A lone methionine lies among the charged side chains of a helical surface on the target, a bacterial four-helix bundle copper-binding protein. The binder directed at this surface is an antibody Fv, numbered here sequentially along each chain. Every structure and binding effect described is a computational prediction, not a measurement.

The target sequence is: MMNAKLQSCIQACSNCAIVCQTCAAACLGEDDVKMMARCIKLDMDCADICQLAANFMARDSEYAADICRLCAQICRACGEECKKHEADHCQRCAEACMACAEECERMAG

The starting design is: VH: EVQLVQSGAEVKKPGESLKISCKGSGYSSDDNGIGWVRQMPGKGLEWMGMIFPGDGYTRYSPSFQGQVTISADKSITTAYLQWSSLKASDTAMYYCARRWFIASPKSRNPWGQGTLVTVSS VL: DIVMTQTPLSSPVTLGQPASISCRSSQSLVTVDGDNDLSWLQQRPGQPPRLLIYKASNRASGVPDRFSGSGAGTDFTLKISRVEAEDVGVYYCMQTLKLPFTFGGGTKVEIK

Co-folded model of the target and the binder:
């Protein structure tokens, strides 16, 4: 059984992975997809690293802290990019990325 | 127009439970995060935490972790703040707000009208 | 937690005169993109807070141009060039760079 801190971080990362995938897909439906290009790219990176971090934490990997450190960096970058866009899916993604980054920063410790 | 409508004022005694609500109107998205803010009488603003109703993920300020429960019912676009056992020090105005990341003049940062909670013996 | 310190606590002002409010953060509010996650809120008597300034210096929609924000890093200023009766209230700075979000202690602007 995982402690509450680990469970919270896993939930945040799992949520962020799904939200970032949803955001990337929604960005492709925007009228100006070219303006959304960096957001899409960071969403995809963030989704991948968040899923990996959740997996490593779930298995109690000895490398979980290292993955969380990188995950936090990518989440911070993705969140800042998503904040720039008014669309609800970008705003939701920014909130998820900030929450995930904070959790991962604590885990990387 | 997006609005957040909060439940009405409450007068309670110490030890009683309470659940106040914040209902969104003018939007249909389950993805909107809702945060709660406390303002004690004559004092400033304190961020208590937030919830993302779509997936139920909740984040608390460390000062409020374990002191309140934030929840949501996404089917009616409503967030809740609740206490299992009120204290006199919980007497305050409670606001909900959303869209905590603001990057353009078109950004909306709506706040509810506030719910006054009075806890006295 | 990022501590936000506002001065003054109270700013009584003659109508039509300027007011200046300072906010200092315990940590830099600069984002990875180089802007600052500092907002200013106005709370009129009996009303909820409302957004005035975002990203340190940008006015929100519908905010009169007599309100201006400036500063970067750890030091920020809100200015009201000519105070009007409707500007009475309490002003808060707020950081949204890191969780938990935190506010300054507030500055009461009142007409003397």
């Amino acid at each position: 059984m995982m402690n509450a801190k680990l469970q919270s971080c896993i939930q945040a990362c799992s949520n962020c992975a799904i939200v970032c995938q949803t955001c990337a897909a929604a960005c492709l439906g925007e009228d100006d997809v070219k303006m959304m290009a960096r957001c899409i790219k960071l969403d995809m990176d963030c989704a991948d690293i968040c899923q990996l971090a959740a997996n490593f934490m779930a298995r109690d990997s000895e490398y979980a802290a290292d993955i969380c450190r990188l995950c936090a960096q990518i989440c911070r970058a993705c969140g800042e990019e998503c904040k720039k866009h008014e669309a609800d899916h970008c705003q939701r993604c920014a909130e998820a990325c900030m929450a995930c980054a904070e959790e991962c920063e604590r885990m990387a410790g | 127009e997006v609005q957040l409508v909060q439940s009405g004022a409450e007068v309670k005694k110490p030890g009683e439970s309470l659940k106040i609500s914040c209902k969104g109107s003018g939007y249909s998205s389950d993805d909107n995060g809702i945060g709660w803010v406390r303002q004690m009488p004559g004092k400033g603003l304190e961020w208590m935490g937030m919830i993302f109703p779509g997936d139920g993920y909740t984040r608390y300020s460390p000062s409020f972790q374990g002191q309140v429960t934030i929840s949501a019912d996404k089917s009616i676009t409503t967030a809740y703040l609740q206490w299992s056992s009120l204290k006199a020090s919980d007497t305050a105005m409670y606001y909900c707000a959303r869209r905590w990341f603001i990057a353009s003049p078109k950004s909306r940062n709506p706040w509810g009208q506030g719910t006054l909670v009075t806890v006295s013996s | 937690d990022i501590v936000m310190t506002q001065t003054p606590l109270s700013s009584p002002v003659t109508l039509g005169q300027p007011a200046s409010i300072s906010c200092r953060s315990s940590q830099s509010l600069v984002t990875v993109d180089g802007d600052n996650d500092l907002s200013w809120l106005q709370q009129r008597p009996g009303q909820p807070p409302r957004l005035l300034i975002y990203k340190a210096s940008n006015r929100a929609s519908g905010v009169p141009d007599r309100f201006s924000g400036s500063g970067a890093g750890t030091d920020f200023t809100l200015k009201i060039s000519r105070v009007e009766a409707e500007d009475v209230g309490v002003y808060y700075c707020m950081q949204t760079l890191k969780l938990p979000f935190t506010f300054g202690g507030g500055t009461k602007v009142e007409i003397k």

Light-chain L99->G is predicted to bind the target more tightly than the starting design. The leucine, in CDR-L3, rests against target M98, A99 and E102, whereas glycine makes a backbone hydrogen bond to E102. Removing the side chain may let the main chain approach the carboxylate. The change is carried forward.

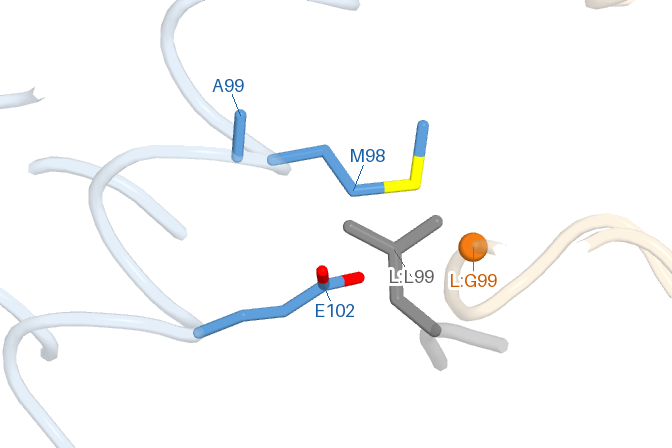
Light-chain L99->G beside target M98, A99 and E102, with the old side chain gray, the new residue orange and the target blue. Here and below, any dashes link polar atoms that lie close in one sampled model; a bond that most other predictions lack is treated as absent in the text.

For heavy-chain D55->Y + R99->V, the computed effect is strongly unfavorable, and the mutant cannot be placed reliably on the target. D55 in CDR-H2 forms a salt bridge with target R92, while R99 in CDR-H3 pairs with target E86 and D88. Two complementary charges disappear together, so their costs cannot be separated.

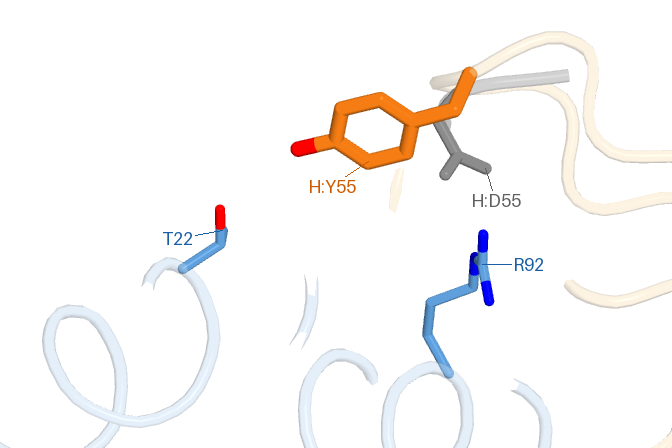
Heavy-chain D55->Y, overlaid on the earlier pose, with target T22 and R92.

Against the best design so far, light-chain V32->I is modelled as weaker. This CDR-L1 valine touches target R76 and E80, and isoleucine touches A77 and E80 instead. The extra carbon may fit less comfortably against the helix.

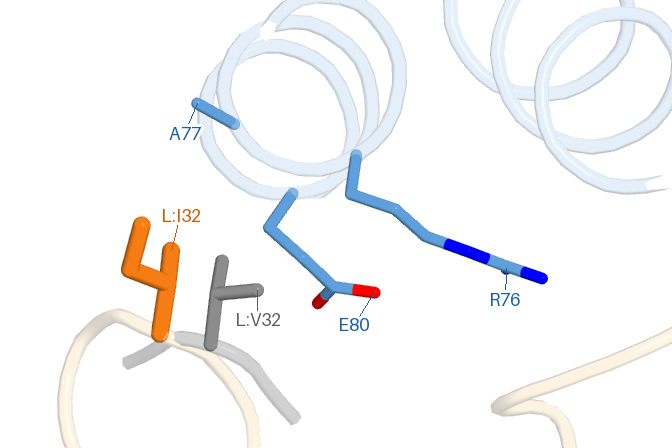
Light-chain V32->I with target R76, A77 and E80.

Swapping in heavy-chain W100->F + light-chain K98->Q is expected to give a stronger binder. Neither aromatic residue makes a lasting contact with the target. In CDR-L3, glutamine keeps the lysine's contact with target E102 while removing a positive charge near target R76. Relief of repulsion is a plausible explanation, though neither change is tested alone. Both are kept.

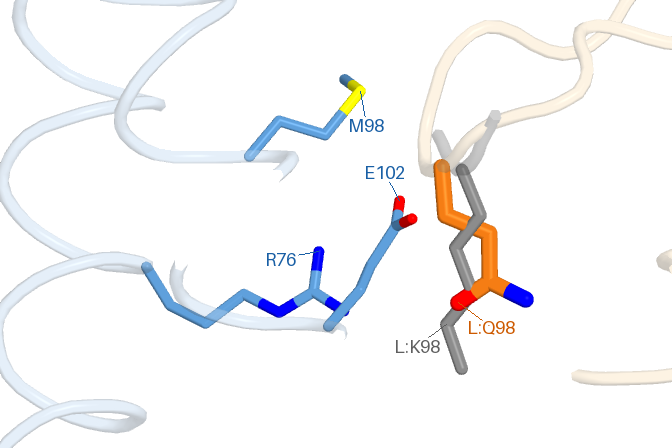
Light-chain K98->Q with target R76, M98 and E102.

Heavy-chain S107->N is predicted to bind much like the best design so far, and is not adopted. The CDR-H3 serine's hydrogen bond to target E86 is lost, perhaps cheaply because other residues of the loop also engage that glutamate.

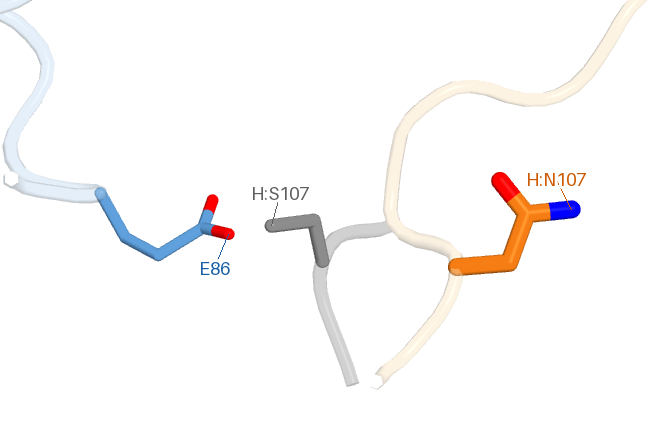
Heavy-chain S107->N with target E86.

The computed verdict on heavy-chain R99->Y + light-chain D35->E is strongly unfavorable. Tyrosine hydrogen-bonds to target E95 but gives up the arginine's salt bridges to E86 and D88. The CDR-L1 aspartate only grazes target K84, and the glutamate makes no stable contact, so the lost positive charge seems the likelier cause.

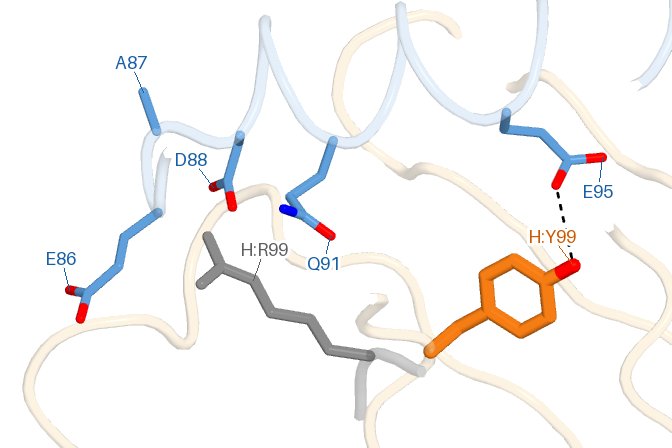
Heavy-chain R99->Y with target E86, A87, D88, Q91 and E95.

Compared with the best design so far, heavy-chain N32->T + F52->S is predicted to be far weaker, with no dependable binding geometry. N32 in CDR-H1 hydrogen-bonds to target D88, and F52 in CDR-H2 lies across target Q91, R92 and E95. Serine probably cannot cover the aliphatic stems of these side chains as the ring does, although either change could be responsible.

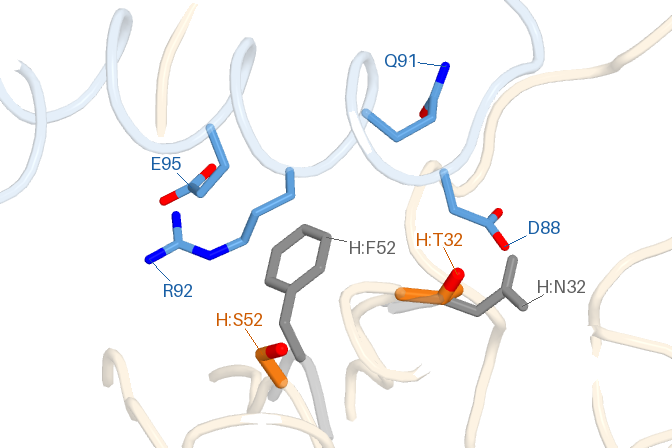
Heavy-chain N32->T + F52->S, overlaid on the earlier pose, with target D88, Q91, R92 and E95.

Introducing heavy-chain R99->M + light-chain D33->N is expected to leave a much weaker binder. Methionine is long but uncharged, and merely brushes target Q91 instead of pairing with E86 and D88. In CDR-L1, asparagine removes a like charge near target E81 but also the salt bridge to K84. Lost charge pairing on either chain could account for the decline.

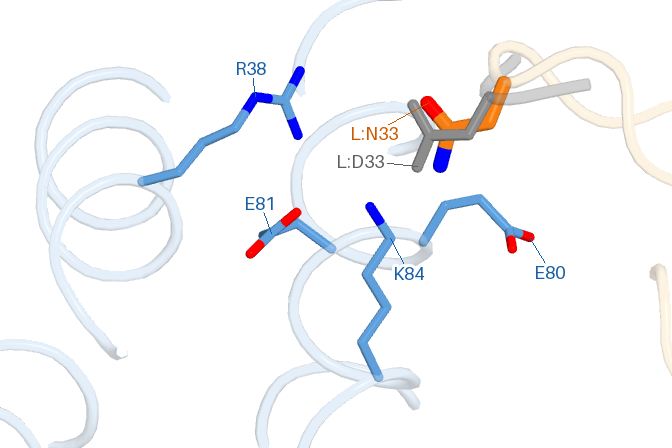
Light-chain D33->N with target R38, E80, E81 and K84.

Heavy-chain R59->Q + S107->N is predicted to bind far more loosely, and its placement is uncertain. R59 in CDR-H2 bridges target E95 and E102, while S107 hydrogen-bonds to target E86. Since S107->N alone is roughly neutral, the loss of the arginine is the probable cause.

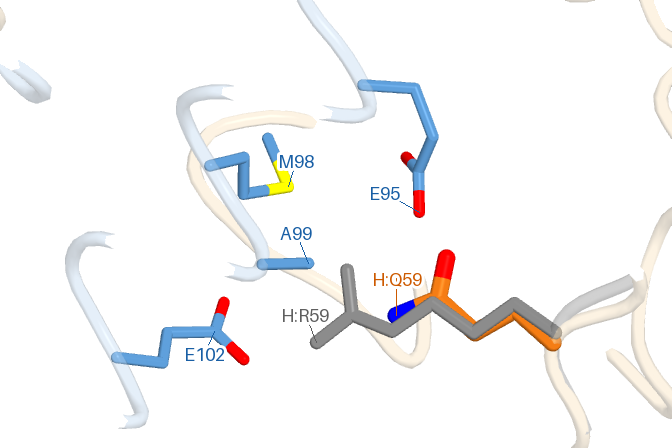
Heavy-chain R59->Q, overlaid on the earlier pose, with target E95, M98, A99 and E102.

For light-chain T31->H + D37->H, the prediction is strongly unfavorable, and no well-defined complex emerges. In CDR-L1, T31 rests on target E80, and D37 pairs with target K83 despite lying near E80. Two imidazole rings may crowd this helix, and the charge that complements K83 is gone.

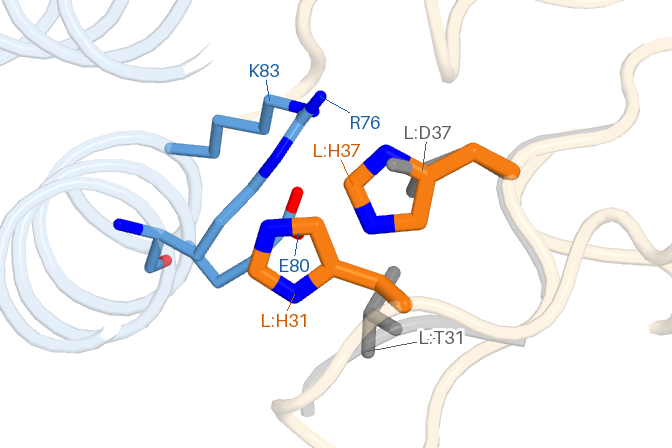
Light-chain T31->H + D37->H, overlaid on the earlier pose, with target R76, E80 and K83.

Set beside the best design so far, light-chain F101->S is modelled as far weaker and has no reliable orientation. This CDR-L3 phenylalanine sits against target M98, the site's methionine. As a single change, it shows that the position matters to the prediction, presumably because a small hydroxyl side chain cannot replace an aromatic face against the thioether.

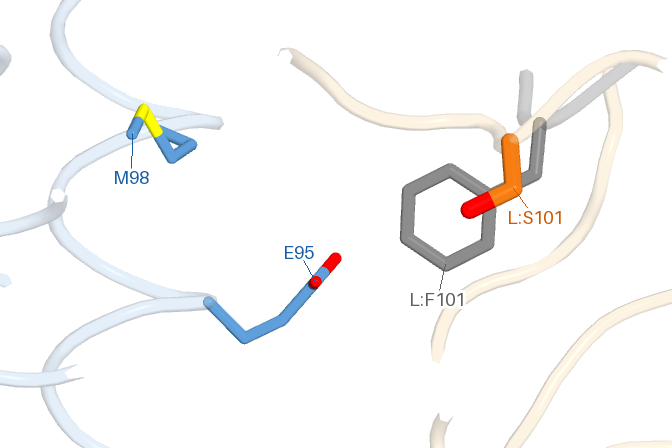
Light-chain F101->S with target E95 and M98.

Swapping in heavy-chain R99->K + light-chain K55->Y is expected to leave an about equally good binder, and neither is retained. The new lysine only skims target Q91, without the arginine's salt bridges. In CDR-L2, tyrosine trades a marginal contact with target K84 for one with E80. The contacts do not explain this tolerance, though a positive charge near target E86 and D88 may suffice without fixed pairing.

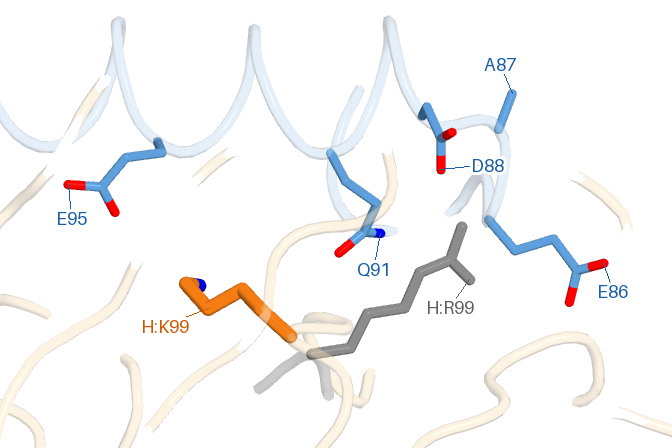
Heavy-chain R99->K with target E86, A87, D88, Q91 and E95.

Light-chain L97->H is predicted to bind about as tightly as the best design so far. The CDR-L3 leucine's backbone hydrogen bond to target R76 gives way to glancing contacts with R76, M98 and E102. The position appears tolerant, and leucine stays.

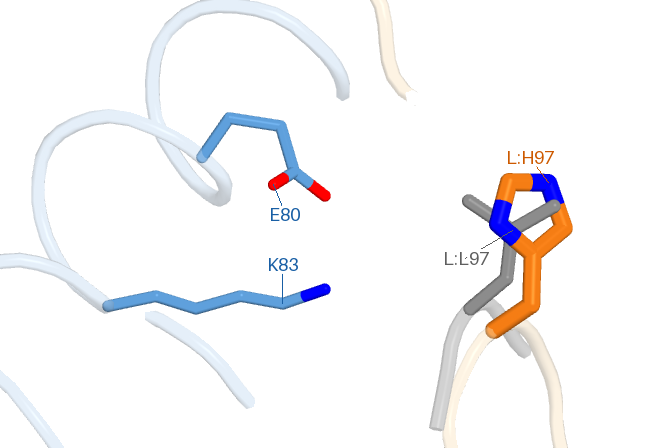
Light-chain L97->H with target E80 and K83.

The computed effect of heavy-chain N32->G + I102->P is favorable. Glycine gives up the hydrogen bond to target D88, and proline, like isoleucine, hardly reaches the target. The neighboring heavy-chain A103, however, gains a backbone hydrogen bond to target E86. Proline may hold CDR-H3 in a suitable shape, or glycine may ease the fit of CDR-H1. Both are carried forward.

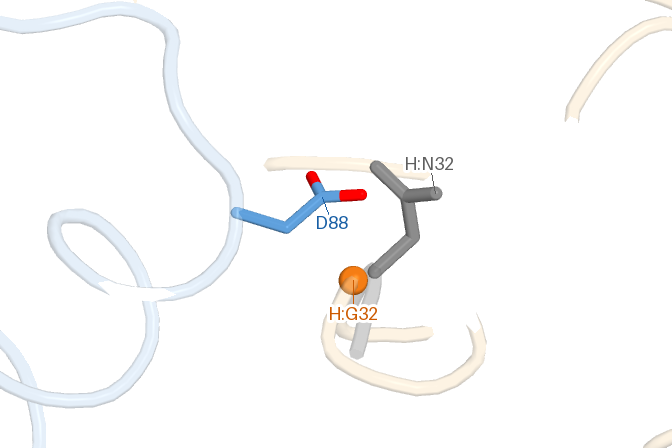
Heavy-chain N32->G with target D88.

Relative to the best design so far, heavy-chain S29->T + light-chain G99->A is predicted to be far weaker. In CDR-H1, threonine loses the serine's hydrogen bond to target D88. Alanine preserves the backbone bond to target E102, but light-chain L97 and Q98 lose their contacts with target R76 and E102, respectively. Either added methyl group could be disturbing a closely fitted loop.

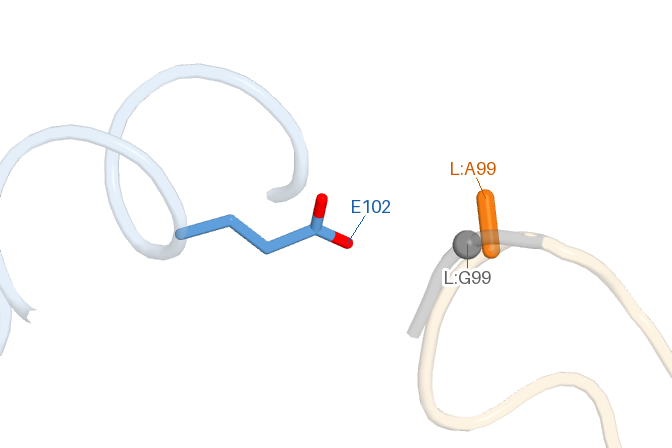
Light-chain G99->A with target E102.

Introducing heavy-chain R99->S + light-chain D33->N is expected to weaken the binder. Serine does not reach target E86 or D88. Asparagine forfeits salt bridges to target R38 and K84, though it still lies against K84 and hydrogen-bonds to the backbone of E80. Every mutant lacking a positive charge at heavy-chain position 99 thus fares worse, but each also carries a second change.

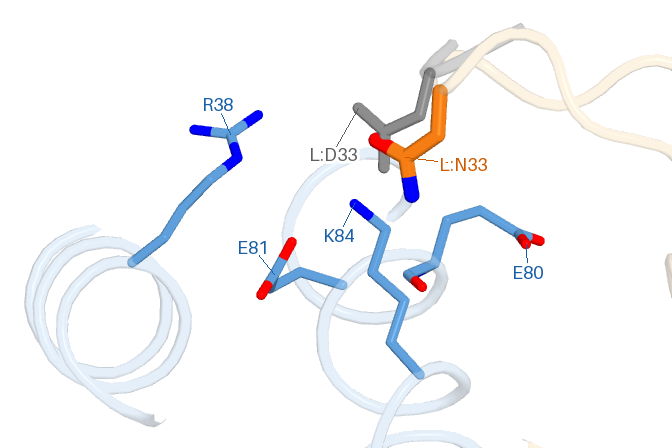
Light-chain D33->N with target R38, E80, E81 and K84.

Heavy-chain R59->M is predicted to bind much more loosely. Methionine keeps the contact with target A99 but loses the salt bridges to E95 and E102, and nearby heavy-chain F52 and D55 disengage from target R92. Together with the glutamine mutant, this suggests that the position needs charge as well as length.

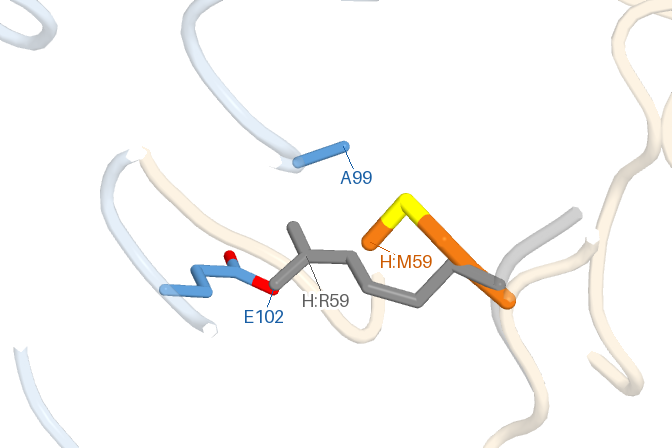
Heavy-chain R59->M, with the earlier binder overlaid on the new pose, beside target A99 and E102.

The best design overall combines heavy-chain N32->G + W100->F + I102->P with light-chain K98->Q + L99->G. It is predicted to bind far better than the starting design, and its interface is modelled with confidence.

Its sequence is: VH: EVQLVQSGAEVKKPGESLKISCKGSGYSSDDGGIGWVRQMPGKGLEWMGMIFPGDGYTRYSPSFQGQVTISADKSITTAYLQWSSLKASDTAMYYCARRFFPASPKSRNPWGQGTLVTVSS VL: DIVMTQTPLSSPVTLGQPASISCRSSQSLVTVDGDNDLSWLQQRPGQPPRLLIYKASNRASGVPDRFSGSGAGTDFTLKISRVEAEDVGVYYCMQTLQGPFTFGGGTKVEIK

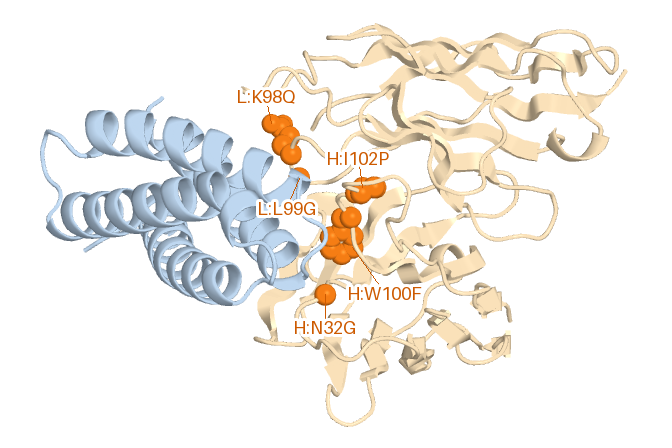
The final complex, with the target pale blue, the binder pale orange and side chains that differ from the start shown as orange spheres.

The predictions favor a binder that meets the target's acidic groups with positive charge. The clearest case is arginine at heavy-chain 59, facing target E95 and E102, followed by arginine or perhaps lysine at heavy-chain 99, near target E86 and D88. They also favor phenylalanine at light-chain 101 against target M98. Paired changes give less certain support to heavy-chain F52 across target Q91, R92 and E95, and to aspartates at heavy-chain 55 and light-chain 33 and 37, opposite target R92, K84 and K83.

Around these anchors, the preferred light chain has valine at 32, neutral glutamine at 98 and glycine at 99, and the preferred heavy chain has serine at 29 and glycine at 32 together with proline at 102. The predictions argue against neutralizing the paired charges, shrinking the aromatic residues that touch the target, or adding bulk where the light-chain loops run close to the helices.